Client: How does a small helical binder grip a surface that mixes positive charges, greasy methionines and polar backbone groups? The target is a DUF302 domain-containing protein from Acidihalobacter.

Target sequence: MGRQLAAVGLLTTVATTTAFAAGTAFVSQASHQGFNATVSALKRSVASNGLMVMGKINQQRILSMTGLQLKGAESFLVGNPTVGKKLFAMDPAVGAVIPARMYVWVKGGTTYVGYFEPSHLMGSINPKLTMPGKMMDKKFAAIAHDATR

Starting minibinder: MTVKEEAKAKLRKVIAKTDDEEAKENAESAILAVEAAKTDENVRGFAFFFAVKHIDVYRKIIGPP

The predicted pose of the binder on its target:
Amino acid sequence: MGRQLAAVGLLTTVATTTAFAAGTAFVSQASHQGFNATVSALKRSVASNGLMVMGKINQQRILSMTGLQLKGAESFLVGNPTVGKKLFAMDPAVGAVIPARMYVWVKGGTTYVGYFEPSHLMGSINPKLTMPGKMMDKKFAAIAHDATR
Amino acid sequence: MTVKEEAKAKLRKVIAKTDDEEAKENAESAILAVEAAKTDENVRGFAFFFAVKHIDVYRKIIGPP
Repeated sequence: MGRQLAAVGLLTTVATTTAFAAGTAFVSQASHQGFNATVSALKRSVASNGLMVMGKINQQRILSMTGLQLKGAESFLVGNPTVGKKLFAMDPAVGAVIPARMYVWVKGGTTYVGYFEPSHLMGSINPKLTMPGKMMDKKFAAIAHDATR
Repeated sequence: MTVKEEAKAKLRKVIAKTDDEEAKENAESAILAVEAAKTDENVRGFAFFFAVKHIDVYRKIIGPP
């Protein structure tokens, strides 16, 4: 009996205790810079990749009202109205996932940039949007790389 | 003036004249997007987005978008 431990439930720690993101469209990477520098670099790279920050939510500031003290957490809605015109003409349901979100946060003293791949989000709305989404994936990967340099 | 130069001039005028810090920040961001834009259509889209987002500020300083 002592064997089942069996501890099997405990020994499946990889499946149950890890921050398992395998097989998801979520992409994240650590920054070599602090939070403010990462955000500044992200904003510049969004522009140089032909996009615009169209909105933002500062979760750090909002959640501080609850007593939660985050070191940095801010979301950016990233898009281009001219591209949006074409995507909405294909399927206006795409508005559920565009403009697409990029997120910057701090954990354990390290700043991260993350986003869900546009191709995955847009493709889940309508398969015909997967290819336009893949074009956006390249831009978002470039922005995340530039922001975290 | 080109479409890009005209858009930037209007955005710079907003920055110079408004006391709305959010509008200043967003106008500065819009200038970066307009400068990097490769087509007049993109320039107009970026400039129009700013004008609508900050319509009260824009109308006061520039006029209707």

Consultant: Every structure and binding effect here is computed, with no experiment behind it. At the start, Glu25 on the binder's second helix forms salt bridges with target Lys43 and Lys56, while Ala33 rests on target Met52. On the third helix, Glu41 lies against target Thr82, and Asn42 hydrogen-bonds to it. Binder Phe46 nestles among target Leu51, Met52, Asn80 and Pro81, and Phe49 covers target Met52 and Met54. This is our working design until a variant outdoes it.

Client: What happens with E25L and E41R together?

Consultant: Predicted binding is weaker. Leucine cannot keep the salt bridges to target Lys43 and Lys56, whereas Arg41 still meets target Thr82. The lost charge pairing is a likely cause, but either swap could contribute.

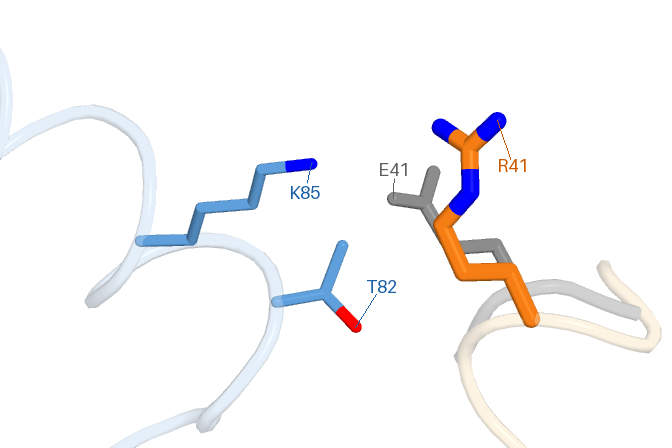
E41R beside target Thr82 and Lys85, with the old side chain gray, the new one orange and target residues blue. Each close-up shows one of several predicted models, with close polar atoms joined by dashes; the text goes by what most predictions agree on, which may be fewer bonds.

Client: And E25Q, N42A and K53I?

Consultant: Predicted affinity falls sharply, and the binder can no longer be placed reliably. Gln25 lacks the charge that pairs with the target lysines, Ala42 has no side-chain group to hydrogen-bond with target Thr82, and Ile53 replaces a third-helix lysine that grazes target Met54. Their separate effects are unknown.

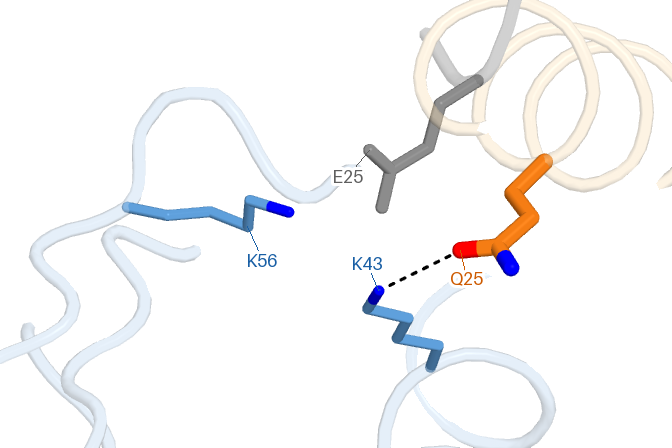
E25Q with target Lys43 and Lys56.

Client: What about N42D alone?

Consultant: This variant is predicted to bind more tightly and becomes the working design. Where Asn42 hydrogen-bonds to target Thr82, Asp42 also engages target Asn80. The side chains are nearly the same size, but a carboxylate is a stronger acceptor, which probably suits these polar neighbors.

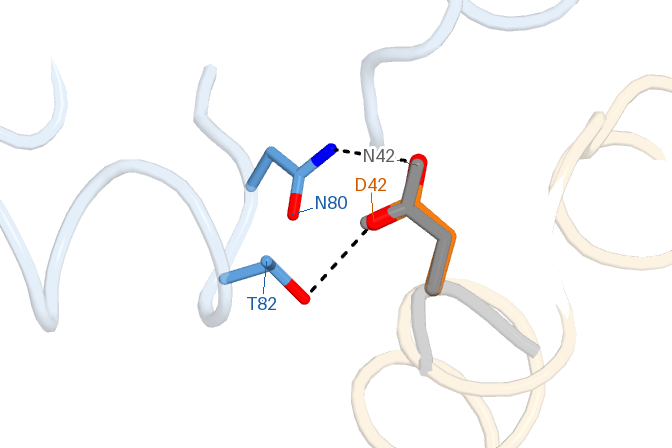
N42D with target Asn80 and Thr82.

Client: How does E22D fare?

Consultant: Predicted binding is about the same, so Glu22 stays. Neither acid makes a lasting contact with the target from this spot on the second helix.

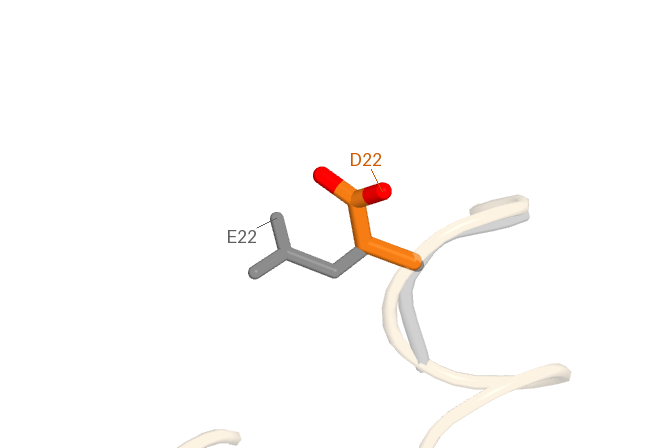
E22D, with no target residue near enough to draw.

Client: What does E41L do?

Consultant: The calculation disfavors it. Both side chains lie against target Thr82, so the contacts don't explain why. Perhaps an acid is better suited to the vicinity of target Lys85.

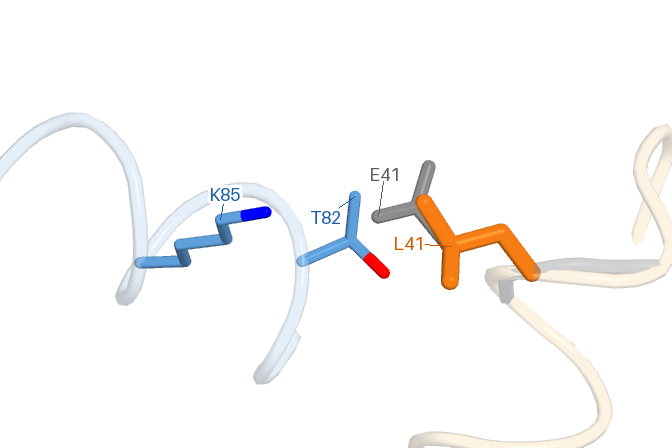
E41L beside target Thr82 and Lys85.

Client: Suppose S29D, E35D and A36F come together on the second helix.

Consultant: Predicted affinity rises, and all three carry forward. Ser29 has no steady partner, but Asp29 forms salt bridges with target Lys43 and Lys56 and leans on Val53. Ala36 only brushes target Ala47 and Ser48, whereas the broad ring of Phe36 lies across them and Arg44. Position 35 stays out of contact. Nearby, binder Asn26 gains a hydrogen bond to target Lys56, and binder Leu32 settles against target Ala47. Charge pairing and added burial are both plausible contributors.

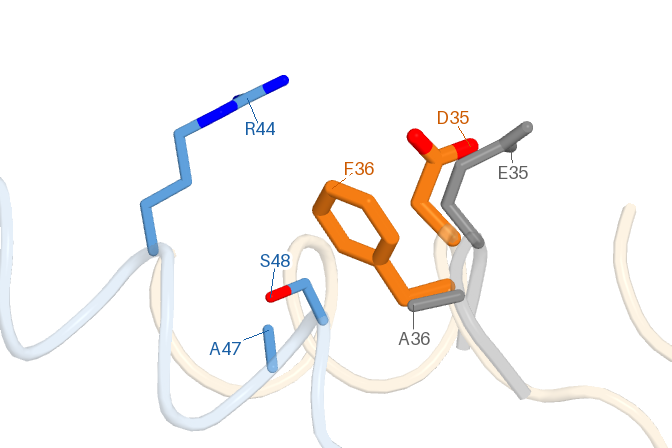
A36F and E35D with target Arg44, Ala47 and Ser48.

Client: And G45M, on the third helix?

Consultant: It is predicted to bind more weakly. Gly45 skims target Pro81, and the much larger methionine still only skims Pro81 and Thr82. Binder Glu41 loses target Thr82, and binder Phe46 loses target Leu51, although new contacts form with target Lys43 and the Met54 backbone. The added bulk may nudge the helix out of its seat.

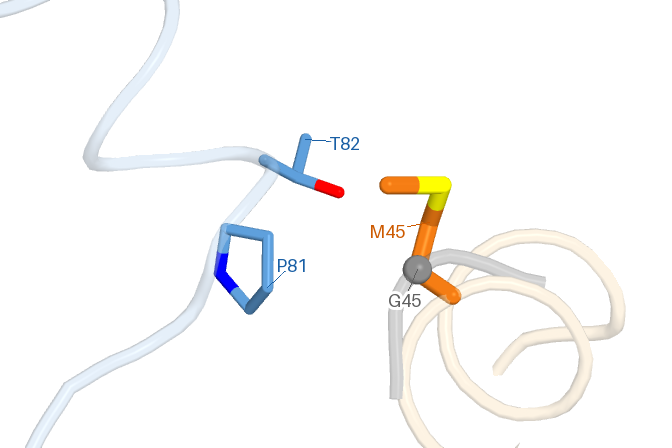
G45M near target Pro81 and Thr82.

Client: What does E22D do in this newer working design?

Consultant: Again, predicted affinity hardly moves. Position 22 still has no stable partner on the target, and the swap is left out.

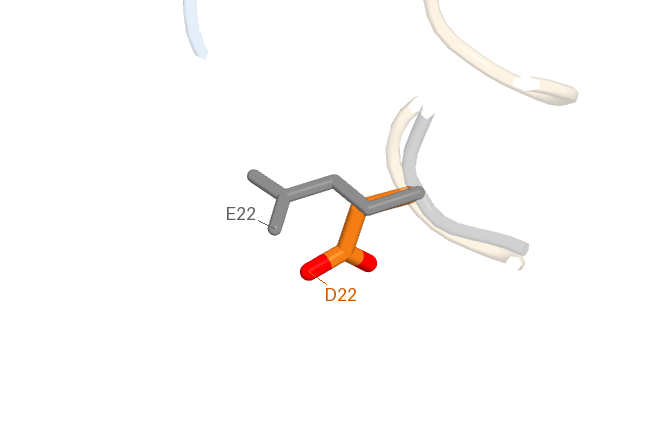
E22D, with no target residue within drawing range.

Client: What if D29E lengthens that acid?

Consultant: Predicted binding is essentially unchanged, and Asp29 remains. Glutamate keeps the salt bridges to target Lys43 and Lys56, and rests against Lys43 instead of Val53. This suggests that either length can deliver the charge.

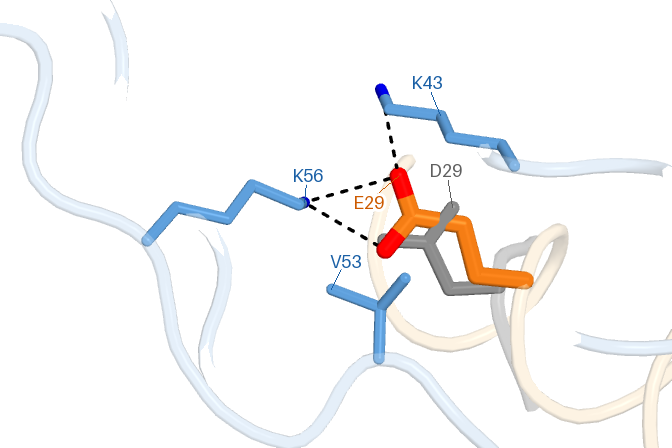
D29E with target Lys43, Val53 and Lys56.

Client: How about N26Q with V52I?

Consultant: The pair is favored by the calculation and joins the working design. Asn26 hydrogen-bonds to target Lys56; the longer Gln26 instead reaches the backbone of target Val53 and lies along Met54. An amide can both donate and accept hydrogen bonds, which suits a strand's backbone. Binder Lys53 also gains a bond to the target Met54 backbone, while Asp29 presses against target Lys43 and gives up its bridge to Lys56. Binder position 52, on the third helix, makes no steady target contact either way, but an indirect contribution remains possible.

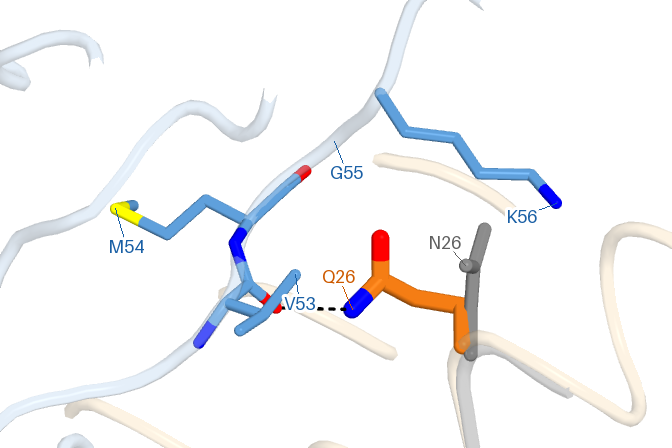
N26Q alongside target Val53, Met54, Gly55 and Lys56.

Client: What comes of E25P, E41Y and F49K?

Consultant: Predicted binding is far weaker, with no trustworthy arrangement of the complex. Proline removes the acid facing target Lys43 and Lys56 and tends to disrupt helices. Lys49 puts a charge where a ring covers target Met52 and Met54, and Tyr41 adds bulk by target Thr82. Any of these could be damaging.

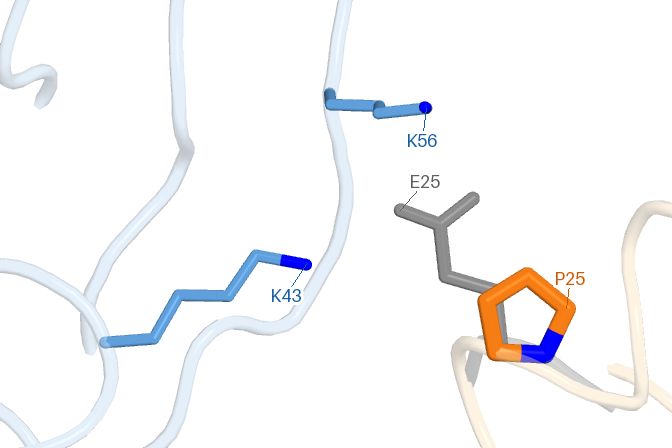
E25P with target Lys43 and Lys56, the variant overlaid on the earlier design's pose.

Client: And L32W, D42E and K53N?

Consultant: This combination is disfavored. Leu32 sits against target Lys43 and Ala47, but Trp32 meets Arg44 instead. Glu42 keeps the hydrogen bond to target Asn80 while merely resting on Thr82, and the shorter Asn53 loses the bond to the target Met54 backbone. Binder positions 25, 26 and 29 also lose packing. New contacts, including a salt bridge from Glu41 to target Lys85, apparently fail to compensate.

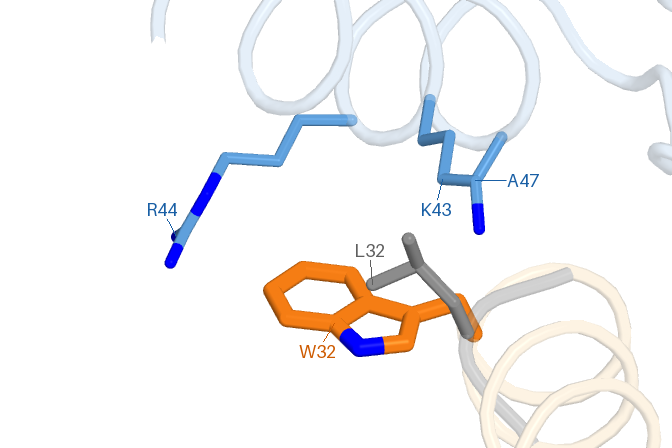
L32W with target Lys43, Arg44 and Ala47.

Client: What about F46N by itself?

Consultant: Predicted affinity falls. The ring spans target Leu51, Met52, Asn80 and Pro81, while asparagine retains only Met52. Binder Asp42 loses its bond to target Asn80, and Glu41 trades target Thr82 for a salt bridge with Lys85. A small polar side chain seems unable to cover this largely nonpolar patch.

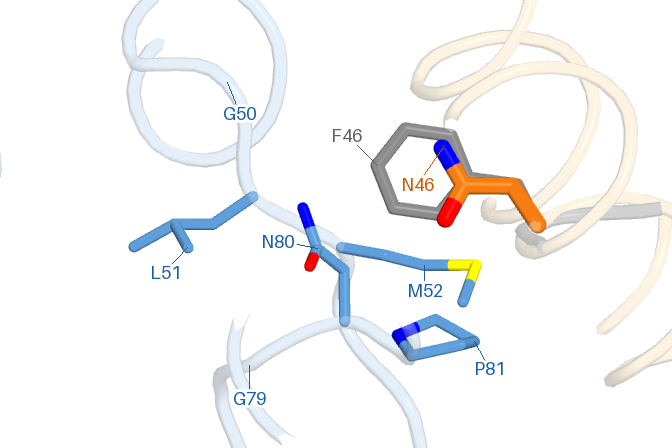
F46N among target Gly50, Leu51, Met52, Gly79, Asn80 and Pro81.

Client: How do Q26E and E41L do together?

Consultant: The variant is predicted to bind more weakly. Glu26 gives up glutamine's hold on target Val53 and Met54 and only grazes Gly55 and Lys56. Binder Lys53 loses its backbone bond too, while Leu41 stays on target Thr82. Glutamate lacks the amide's hydrogen-bond donor, which may matter, but E41L is already disfavored alone in an earlier design.

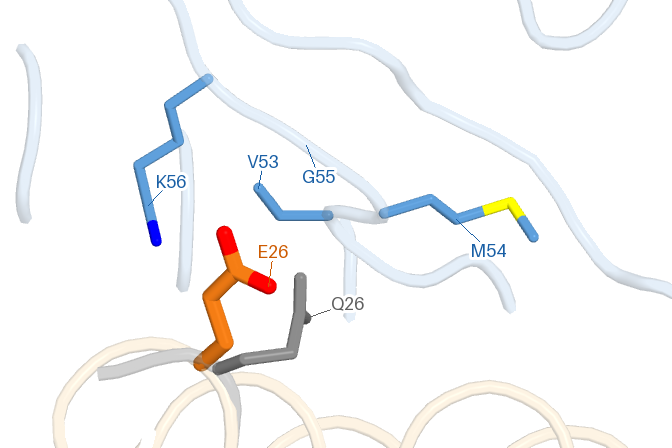
Q26E with target Val53, Met54, Gly55 and Lys56.

Client: And Q26L, L32Y and E41M?

Consultant: Predicted binding weakens. Leu26 lies against target Met52 and Met54 but cannot hydrogen-bond to the Val53 backbone, and binder Lys53 again loses its bond. Tyr32, like tryptophan, leaves target Lys43 and Ala47 for Arg44. Met41 keeps target Thr82, and binder Ala30 picks up target Met52. Greasy contact may be a poor substitute for the backbone bonds, though no swap is isolated here.

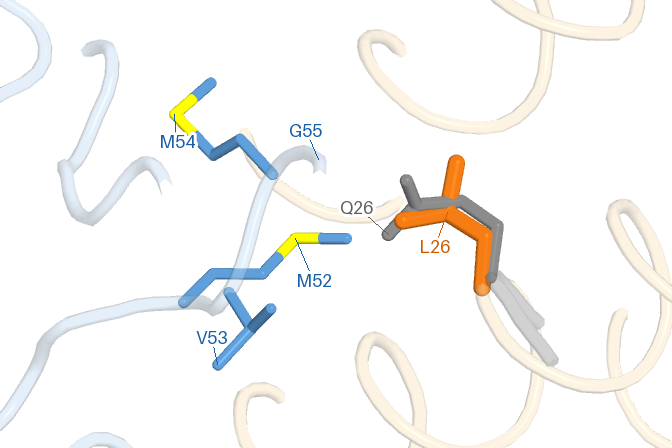
Q26L beside target Met52, Val53, Met54 and Gly55.

Client: What about Q26E with F46K?

Consultant: The calculation disfavors the pair. Glu26 lets go of target Val53 and Met54 and scarcely reaches Lys56. Lys46 keeps target Met52 and Pro81 and bonds to the Gly50 backbone, but loses Leu51 and Asn80. The hydrogen bonds from binder Asp42 to target Thr82 and from binder Lys53 to target Met54 also disappear. Both swaps may loosen the fit.

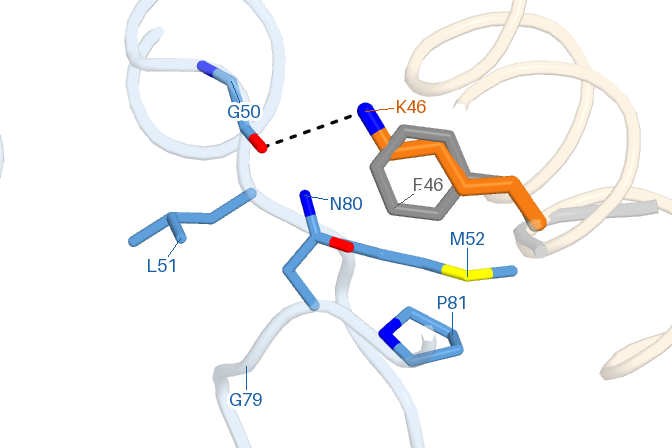
F46K among target Gly50, Leu51, Met52, Gly79, Asn80 and Pro81.

Client: Which design comes out best overall?

Consultant: The one carrying N26Q, S29D, E35D, A36F, N42D and V52I. It is predicted to bind far more tightly than the start, and its interface is modelled with confidence.

Final sequence: MTVKEEAKAKLRKVIAKTDDEEAKEQAEDAILAVDFAKTDEDVRGFAFFFAIKHIDVYRKIIGPP

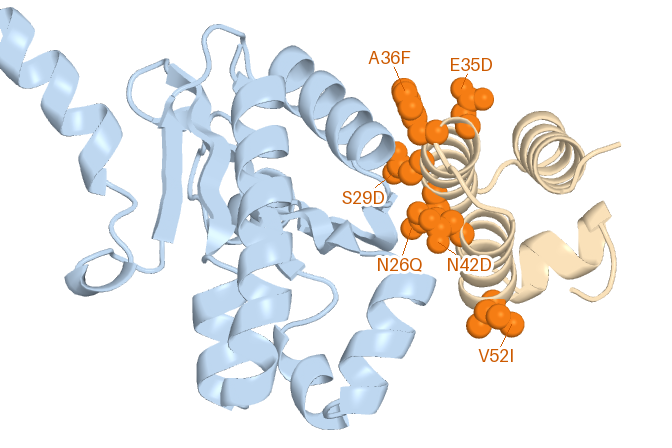
The final complex, with the target pale blue, the binder pale orange and side chains that differ from the start as orange spheres.

Client: So what does this target want from a binder?

Consultant: The predictions favor nonpolar cover for the target's methionines, surrounded by well-matched polar groups. Binder Phe46 and Phe49, with little Ala33, supply that cover around target Met52 and Met54. Acids at binder positions 25 and 29 face the target lysines, with either length tolerated at 29. Aspartate at 42 suits target Asn80 and Thr82, the only gain traced to a single swap, and glutamate is preferred to leucine at 41.

The favored design also uses Gln26 and Lys53 to hydrogen-bond to the target strand's backbone, and Leu32 and Phe36 to cover the target helix around Ala47, though that evidence comes from combined swaps.

The predictions argue against methionine's bulk at 45 and a small polar residue at 46. With less certainty about individual causes, they also discourage removing the acid at 25, replacing the amide at 26, putting large rings at 32, or substituting lysine for Phe46 or Phe49.